Design review: an antibody Fv against the Simkania molybdopterin synthase sulfur carrier subunit

Target sequence: MIKQIHIIYYALLRQERGVPEETVEFEKNTVRELFNMLKALHSFRLSESQIKVAVNSKVATWDTLLSEGDSVIFIPPVAGG

Starting heavy chain (HC) and light chain (LC), each numbered sequentially: VH: EVQLQQSGAELVKAGASVKLSCPASGLDIILLAIHWVKQRPEQGLEWIGRILVNMGSTKFDPKFQGKATITADTSSNTAYLQLSSLTSEDTAVYYCARRKKGGLAYWGQGTTLTVSS VL: DIQMTQSSSSFSVSLGDRVTITCKATEDVKKYVAWYQQKPGSAPRLLISGASNLNTGVPSRFSGSGSGKDYTLSITSLQTEDVATYYCQQIKSSPLTFGGGTKLEIK

The two are predicted to dock like this:
């Protein structure tokens, strides 16, 4: 099933994407799979080992399963460039 | 604002093919799926299928397999519905639409296709 | 494939009526149901998603309910602008099938 996921970007990811937030539709399941899709689409340089994630304002892991309407925050290192 | 801009009419001979366009503004079709819906004159709505570009994924109602092809051009932000081997049963209005939170919230105006003998 | 059946193809109604339109699925669709209004010459308009969630800008006289296989759309004080055809749709699994439609006509 396709789900709508709200994405919030900070720091270098926000700079590389060019927008602070957006909505995507996504048919896989995990935060890792979502990030890998976004990384491929937007050529993000950072890897998952450099980024922390939150889902619905709660600390999450890369294996967290996503549901319709979830908000995902990607939190890279503060300074980037 | 999200807008799905379709043309209003096509007249095509039976046996030919047609490619209907759905240019989108206010959304990025690489990120959000575009659905296609058929409505024959004075008939109900039929879901044809959808394309989700970011996943390389298309889905069709089985009764449209071999009849319909759904594609997209990300450079023009346009989805397409191609119909082959046209018959009188293909005479209909064809809508493109986009889902928002559990339903098709944004609809094009529809393209009326008339298939002549 | 999940089929959606609207048992009545039309209702004759009067202004101010309470109208209830039903839709039955061939299997449990877990409230993944949308309702649409369509007037002649226009695209469908989303009224309800998730079986009961009113879409932005839809008047509060519209409501949806149901679970499992059985879903309803209700209009509590019919207005002239509510004369239209109404469709249910399941979005639980492909193909995302519509019901056959229910047309409201003024007596």
């Amino acid at each position: 099933m396709i789900k709508q996921i709200h994405i919030i970007y900070y720091a270098l990811l926000r700079q590389e994407r060019g927008v602070p937030e957006e909505t995507v539709e996504f048919e896989k399941n995990t935060v890792r799979e979502l990030f890998n899709m976004l990384k491929a689409l937007h050529s993000f340089r950072l890897s998952e080992s450099q980024i922390k994630v939150a889902v619905n304002s709660k600390v999450a892991t890369w294996d967290t399963l996503l549901s319709e309407g979830d908000s995902v925050i990607f939190i890279p290192p503060v300074a980037g460039g | 604002e999200v807008q799905l801009q379709q043309s209003g009419a096509e007249l095509v001979k039976a046996g030919a093919s047609v490619k209907l366009s759905c240019p989108a503004s206010g959304l990025d079709i690489i990120l959000l799926a575009i659905h296609w819906v058929k409505q024959r004159p004075e008939q109900g709505l039929e879901w044809i299928g959808r394309i989700l570009v970011n996943m390389g994924s298309t889905k069709f109602d089985p009764k449209f397999q071999g009849k319909a092809t759904i594609t997209a051009d990300t450079s023009s932000n346009t989805a397409y519905l191609q119909l082959s081997s046209l018959t009188s049963e293909d005479t209909a209005v064809y809508y493109c639409a986009r889902r928002k939170k559990g339903g098709l919230a944004y609809w094009g105006q529809g393209t009326t296709l008339t298939v002549s003998s | 494939d999940i089929q959606m059946t609207q048992s009545s193809s039309s209702f004759s109604v009067s202004l101010g009526d309470r109208v209830t339109i039903t839709c039955k699925a061939t299997e449990d669709v877990k409230k993944y149901v949308a309702w649409y209004q369509q007037k002649p010459g226009s695209a469908p308009r989303l009224l309800i998603s998730g079986a009961s969630n009113l879409n932005t800008g839809v008047p509060s006289r519209f409501s949806g309910s149901g679970s499992g296989k059985d879903y309803t759309l209700s209009i509590t004080s019919l207005q002239t602008e509510d004369v239209a055809t109404y469709y249910c749709q399941q979005i639980k699994s492909s193909p995302l099938t519509f019901g056959g439609g229910t047309k409201l006509e003024i007596k």

All structures and all gains or losses in binding described here are computed predictions, with no measurement to confirm them.

The first candidate is HC N54F + HC M55P + HC R99S. In CDR-H2, HC N54 hydrogen-bonds to the backbone of target E25 and rests against target M37, while HC M55 lies across target F26, E27, K28 and M37. In CDR-H3, HC R99 forms salt bridges with target E25 and E68, and meets target Q4 through packing and a backbone hydrogen bond. The combination is predicted to be strongly deleterious, and no reliable complex emerges. Lost hydrogen bonding, lost charge pairing or a proline-constrained loop could each be responsible, so the starting design remains the current lead.

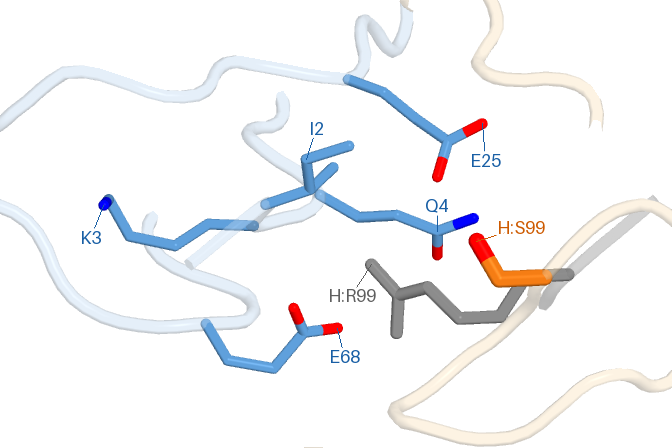
HC R99S near target I2, K3, Q4, E25 and E68, with the old side chain in gray, the new one in orange and target residues in blue. These views use one predicted model apiece and draw its polar contacts as dashes; the text counts only contacts that most of the models share.

Next comes HC L31F + LC I91V + LC K92R. HC L31, in CDR-H1, sits against target V24 and makes a backbone-to-backbone hydrogen bond with target E25. The two CDR-L3 residues only graze target M1. These swaps are predicted to be deleterious and are dropped. HC F31 keeps the leucine's contacts and reaches target H42, and HC L52 picks up target E27, but HC L32 loses its hold on target T23, V24 and E25. The LC contacts stay marginal. The larger ring may push its neighbor off the target's strand, though no swap is tested separately here.

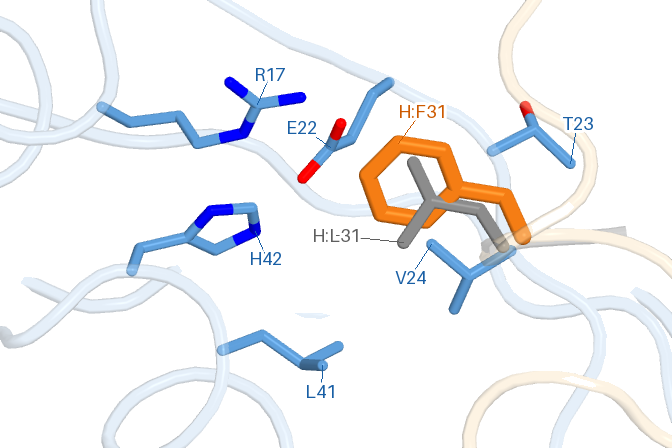
HC L31F with target R17, E22, T23, V24, L41 and H42.

LC Y32R replaces a CDR-L1 tyrosine that brushes target M1. The swap is predicted to be neutral and is not kept. The arginine makes fuller contact with target M1, and HC N54 gains target L41. Extra contact with the end of the target chain, which is often mobile, may be worth little.

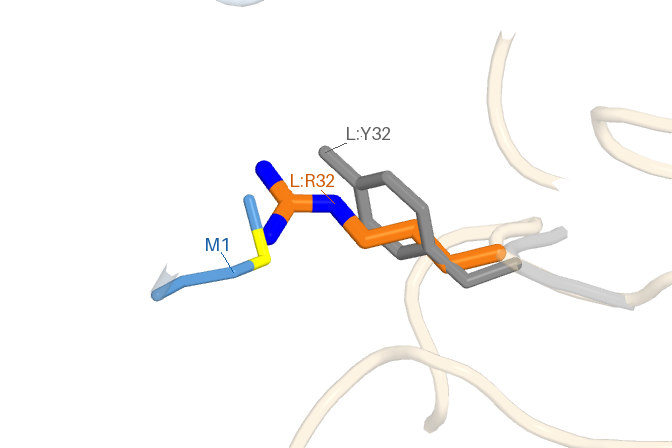
LC Y32R beside target M1.

HC N54F is then tried alone, replacing the asparagine that bonds to the target E25 backbone and touches target M37. The prediction is strongly deleterious, with no dependable binding pose. Phenylalanine might seem a good partner for methionine, but its side chain cannot hydrogen-bond to the backbone and may be too bulky. This swap would be enough to account for the first candidate's result, which leaves the effects of HC M55P and HC R99S unknown. The current lead stands.

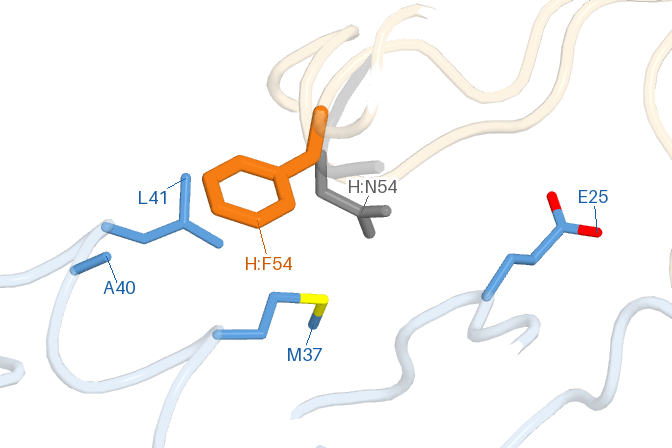
HC N54F with target E25, M37, A40 and L41.

LC Y32S puts a small residue in place of the tyrosine that skims target M1. This is predicted to be neutral, and the tyrosine stays. Serine has no lasting contact with the target. Since neither adding nor removing contact changes the outcome, this position appears to contribute little.

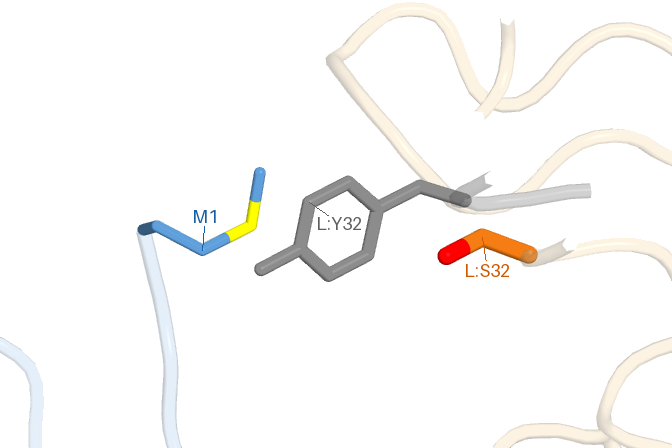
LC Y32S beside target M1.

HC L32F enlarges the CDR-H1 leucine that lies along target T23, V24 and E25. The swap is predicted to be beneficial, and this candidate becomes the current lead. The phenylalanine contacts target T23 and E25 but no longer target V24. Nearby, HC L52 gains target E27 and HC N54 gains target L41, while HC M55 loses target F26. A broad, flat ring probably covers the nonpolar parts of the threonine and glutamate side chains well, and it may also reseat CDR-H2.

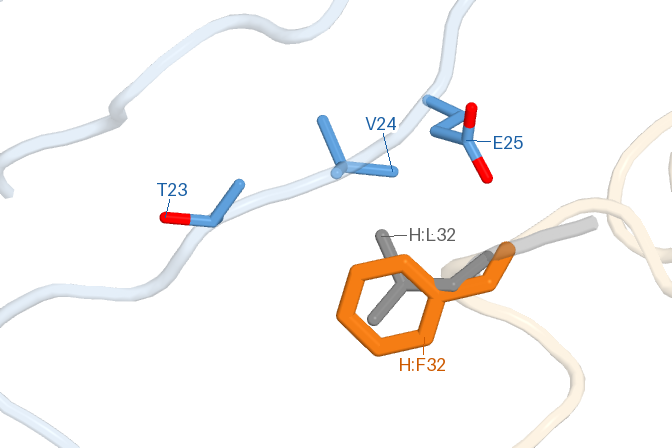
HC L32F with target T23, V24 and E25.

HC G102L adds a side chain to a CDR-H3 glycine that has no persistent target contact. It is predicted to be beneficial and is carried forward alongside HC F32. The leucine settles against target E68, and HC R99 gains a hydrogen bond to the backbone of target I2. The likely explanation is that leucine fills unused space beside the glutamate's aliphatic stem. Replacing a flexible glycine may also steady the loop that presents the arginine.

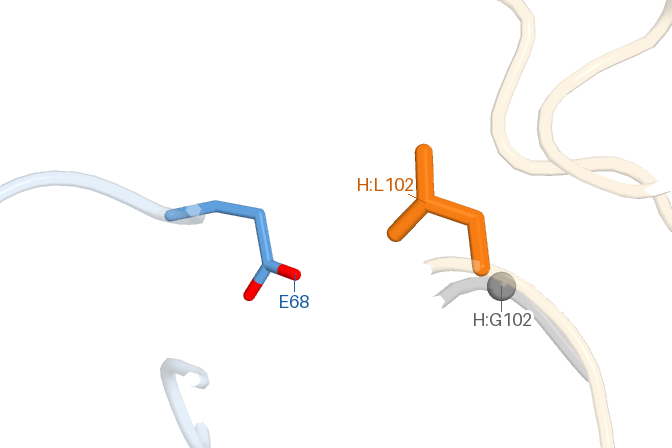
HC G102L beside target E68.

HC F32P exchanges the ring that covers target T23 and E25 for proline. A deleterious effect is predicted, so phenylalanine is retained. Proline makes only glancing contact with target E25. HC I30 also loses target L41, and HC R99 loses its backbone hydrogen bond to target Q4. The smaller side chain probably leaves the strand uncovered, and the more distant losses suggest that proline's restricted backbone shifts the loops.

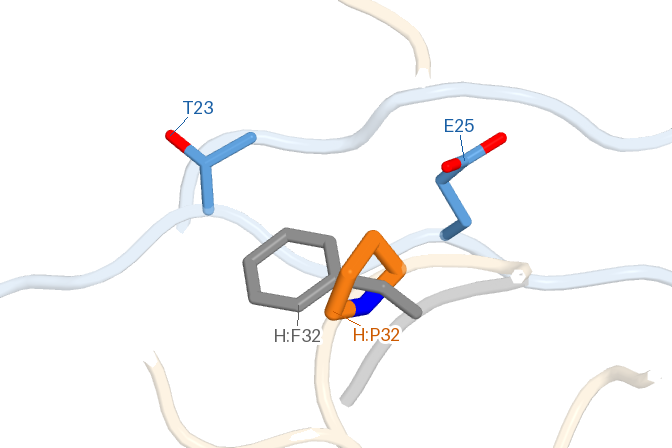
HC F32P with target T23 and E25.

HC K101G removes the side chain of a CDR-H3 lysine whose backbone hydrogen-bonds to target Q4. The predicted effect is neutral, and the swap is not adopted at this point. Glycine makes the same bond, as might be expected of an interaction that uses the main chain. The lysine's length and charge seem dispensable.

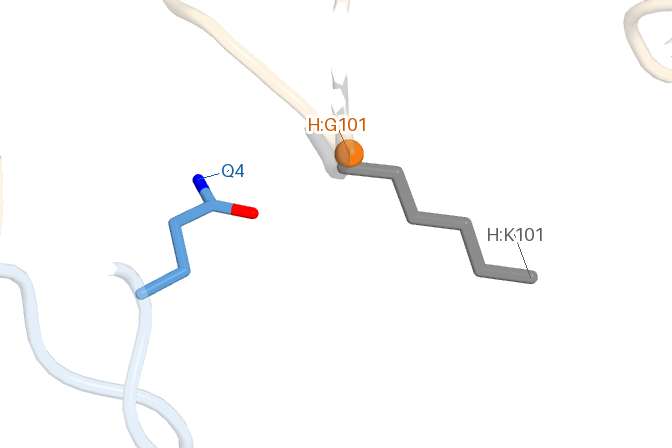
HC K101G beside target Q4.

In HC S57N, the residue replaced is a CDR-H2 serine that hydrogen-bonds to target E27. This candidate is predicted to be neutral and leaves the current lead in place. Asparagine bonds to the same glutamate, so one small polar donor apparently serves as well as the other.

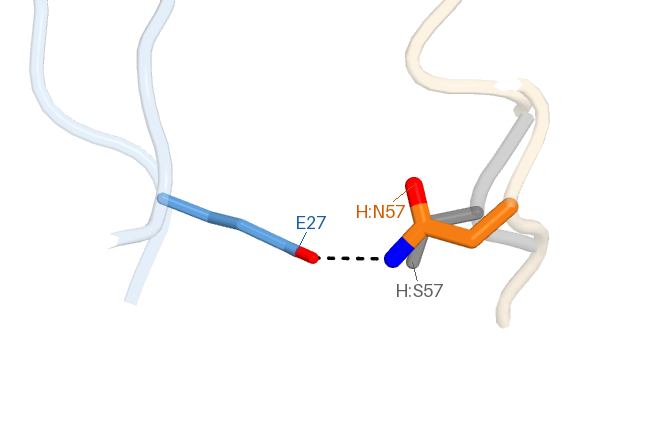
HC S57N beside target E27.

The next candidate combines HC M55D + HC K101G + LC V33L. In the current lead, HC M55 touches target E27, K28 and M37, HC K101 has its backbone bond to target Q4, and LC V33 in CDR-L1 makes no stable contact. Together the swaps are predicted to be beneficial, and all three enter the current lead. HC G101 keeps the backbone bond, and LC L33 stays clear of the target. HC D55 gives up the methionine's packing and sits near the like charge of target E27. That glutamate regains a salt bridge with HC R50, also seen in the starting design, while losing its contact with HC L52 and its hydrogen bond with HC S57. The salt bridge may outweigh those costs, but the contacts do not clearly explain the gain. HC K101G was neutral alone and the other two swaps are never isolated, so none can take the credit.

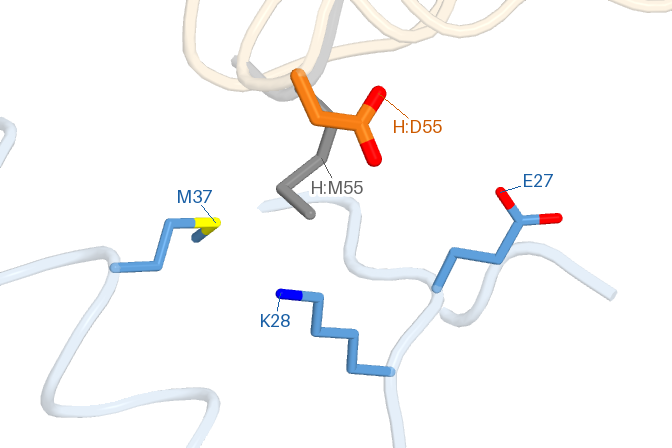
HC M55D with target E27, K28 and M37.

HC N54E changes the asparagine that bonds to the target E25 backbone and now touches both target M37 and L41. The swap is predicted to be strongly deleterious and is discarded. Glutamate keeps only the contact with target M37. Like phenylalanine, it is larger than asparagine and lacks a side-chain hydrogen-bond donor, which suggests that the compact amide is what suits this spot. Negative charge near an acidic strand may add to the penalty.

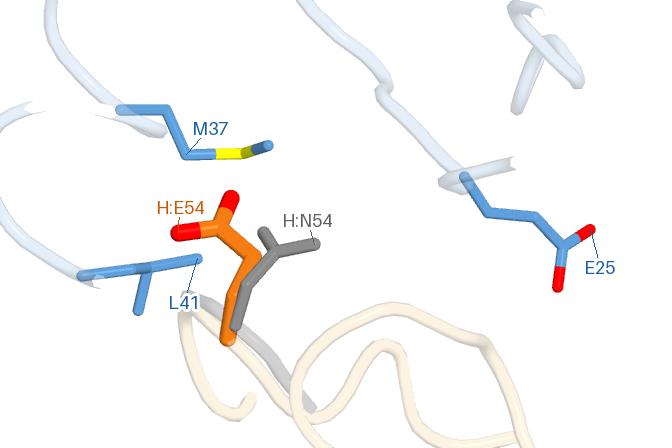
HC N54E with target E25, M37 and L41.

LC K92R, on its own this time, alters a lysine at the fringe of target M1. It is predicted to be neutral and is left out. Arginine keeps the charge and is just as peripheral. The loss in the earlier candidate containing this swap therefore more likely came from HC L31F or LC I91V.

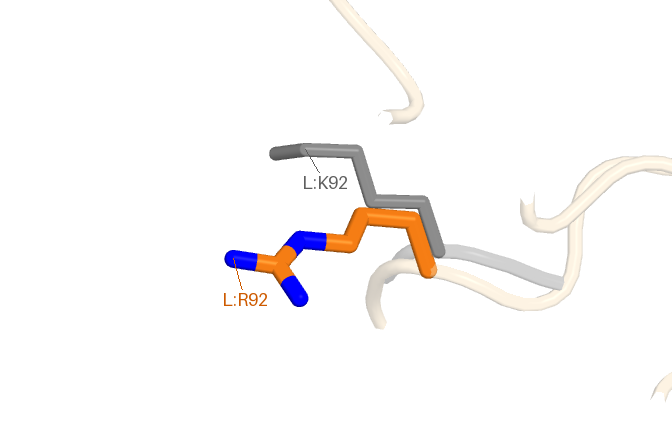
LC K92R, with no target residue close enough to be drawn.

HC L31F + HC K100R + HC G101D alters both CDR-H1 and CDR-H3. HC L31 contacts target V24 and pairs with the target E25 backbone, HC K100 lightly touches target Q4, and HC G101 bonds to target Q4 through its backbone. The set is predicted to be strongly deleterious and yields no trustworthy pose, so it is not taken up. Crowding at HC 31 is one possible cause, and a new negative charge in the loop facing target E25 and E68 is another. Their effects cannot be separated from each other or from HC K100R.

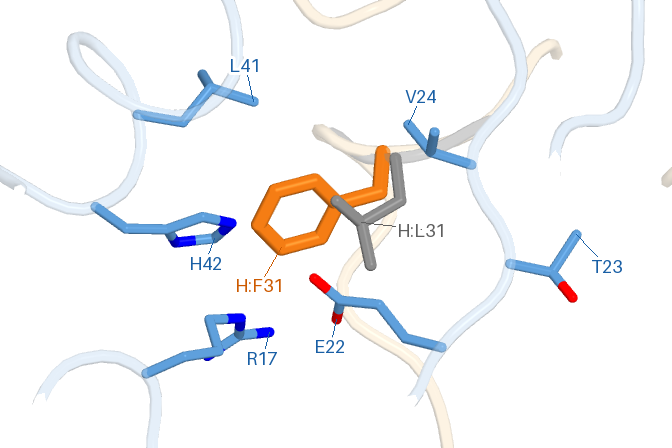
HC L31F overlaid on the pose of the current lead, with target R17, E22, T23, V24, L41 and H42.

HC F32T puts a small polar residue where the ring lies over target T23 and E25. Here the prediction is strongly deleterious, and HC F32 stays. Threonine hydrogen-bonds to target E25 and HC L31 gains target E22, but the ring's packing is gone. With phenylalanine ahead of leucine, and both proline and threonine behind phenylalanine, this position seems to reward broad nonpolar coverage more than an added hydrogen bond.

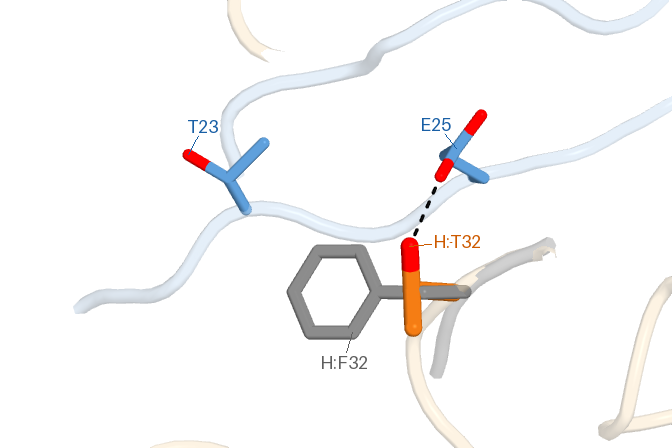
HC F32T with target T23 and E25.

HC K100D reverses the charge of the lysine that just reaches target Q4. This single swap is predicted to be strongly deleterious, with no well-defined complex, and is set aside. So slight a contact does not explain the loss. The aspartate may be repelled by target E25 and E68, or it may disturb the loop next to HC R99.

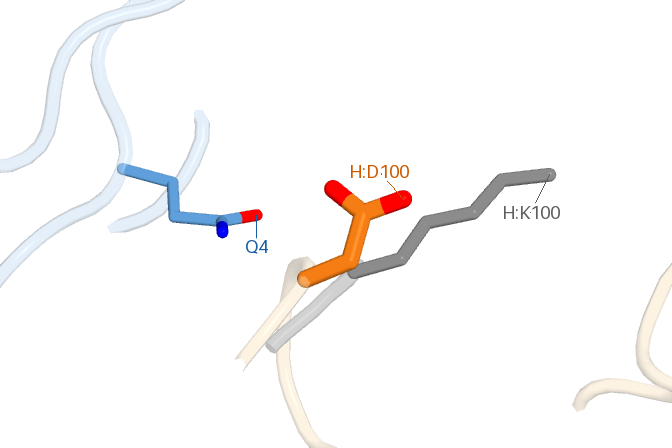
HC K100D overlaid on the pose of the current lead, with target Q4.

HC I30T + HC R50K + LC Y32Q spans three loops. HC I30 leans on target L41, HC R50 contacts target I2 and forms the salt bridge with target E27, and LC Y32 now rests against target M1. The swaps are predicted to be strongly deleterious as a group, no credible pose is found, and the current lead is unchanged. The earlier tolerance at LC 32 points suspicion toward the HC swaps. Threonine offers less nonpolar surface than isoleucine, and lysine lacks arginine's reach and forked hydrogen bonding, but neither is tested alone.

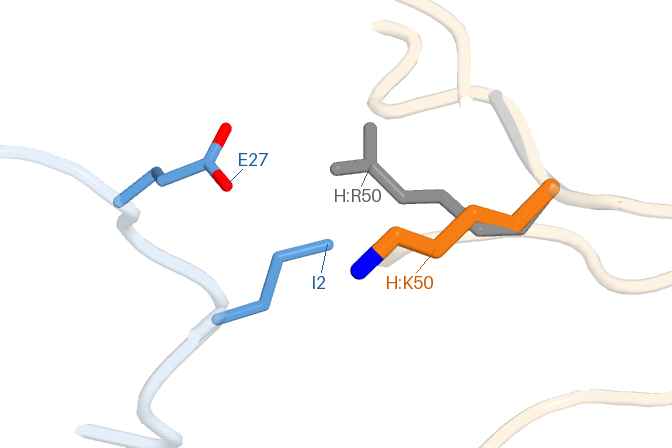
HC R50K overlaid on the pose of the current lead, with target I2 and E27.

HC A33Y enlarges a CDR-H1 alanine whose backbone hydrogen-bonds to target E25. The change is predicted to be strongly deleterious, leaves no convincing bound arrangement and is not kept. A backbone bond requires close approach, and there is probably no room for a tyrosine ring between the loop and the target.

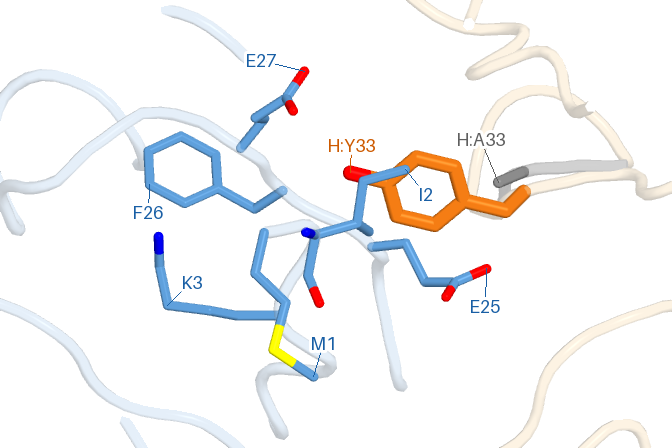
HC A33Y overlaid on the pose of the current lead, with target M1, I2, K3, E25, F26 and E27.

The best design overall carries HC L32F + HC M55D + HC K101G + HC G102L + LC V33L. It is predicted to bind far better than the starting design, and its interface is modelled with confidence.

Final sequences: VH: EVQLQQSGAELVKAGASVKLSCPASGLDIILFAIHWVKQRPEQGLEWIGRILVNDGSTKFDPKFQGKATITADTSSNTAYLQLSSLTSEDTAVYYCARRKGLGLAYWGQGTTLTVSS VL: DIQMTQSSSSFSVSLGDRVTITCKATEDVKKYLAWYQQKPGSAPRLLISGASNLNTGVPSRFSGSGSGKDYTLSITSLQTEDVATYYCQQIKSSPLTFGGGTKLEIK

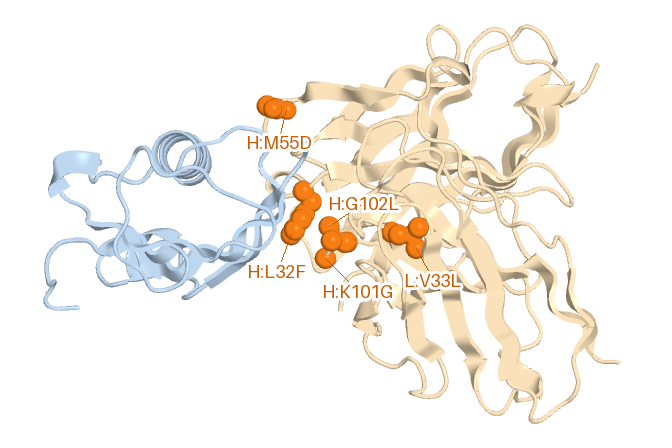
The whole final complex, with the target in pale blue, the binder in pale orange and the side chains that differ from the start as orange spheres.

The predictions favor a binder whose HC loops converge on the target strand from T23 to E25. Target E25 is the center, held by the backbones of HC L31 and HC A33, the amide of HC N54 and the charge of HC R99. Around it, they favor a large nonpolar ring at HC 32 over target T23 and E25, a compact hydrogen-bond donor at HC 54, a small residue at HC 33 and a leucine at HC 102 against target E68. The best design also keeps HC R50 paired with target E27, HC R99 paired with target E68, and aliphatic residues at HC 30, 31 and 52 against target L41, V24 and I2, respectively, although no single swap establishes their individual value.

There is more freedom at LC 32 and LC 92 near target M1, and asparagine at HC 57 and glycine at HC 101 are tolerated. HC D55 belongs to a favorable combination, but is no evidence that this acidic surface welcomes negative charge. The predictions argue against glutamate or phenylalanine at HC 54, aspartate at HC 100, tyrosine at HC 33, and proline or threonine at HC 32. Phenylalanine at HC 31 also deserves caution, since it appears only in combinations predicted to weaken binding.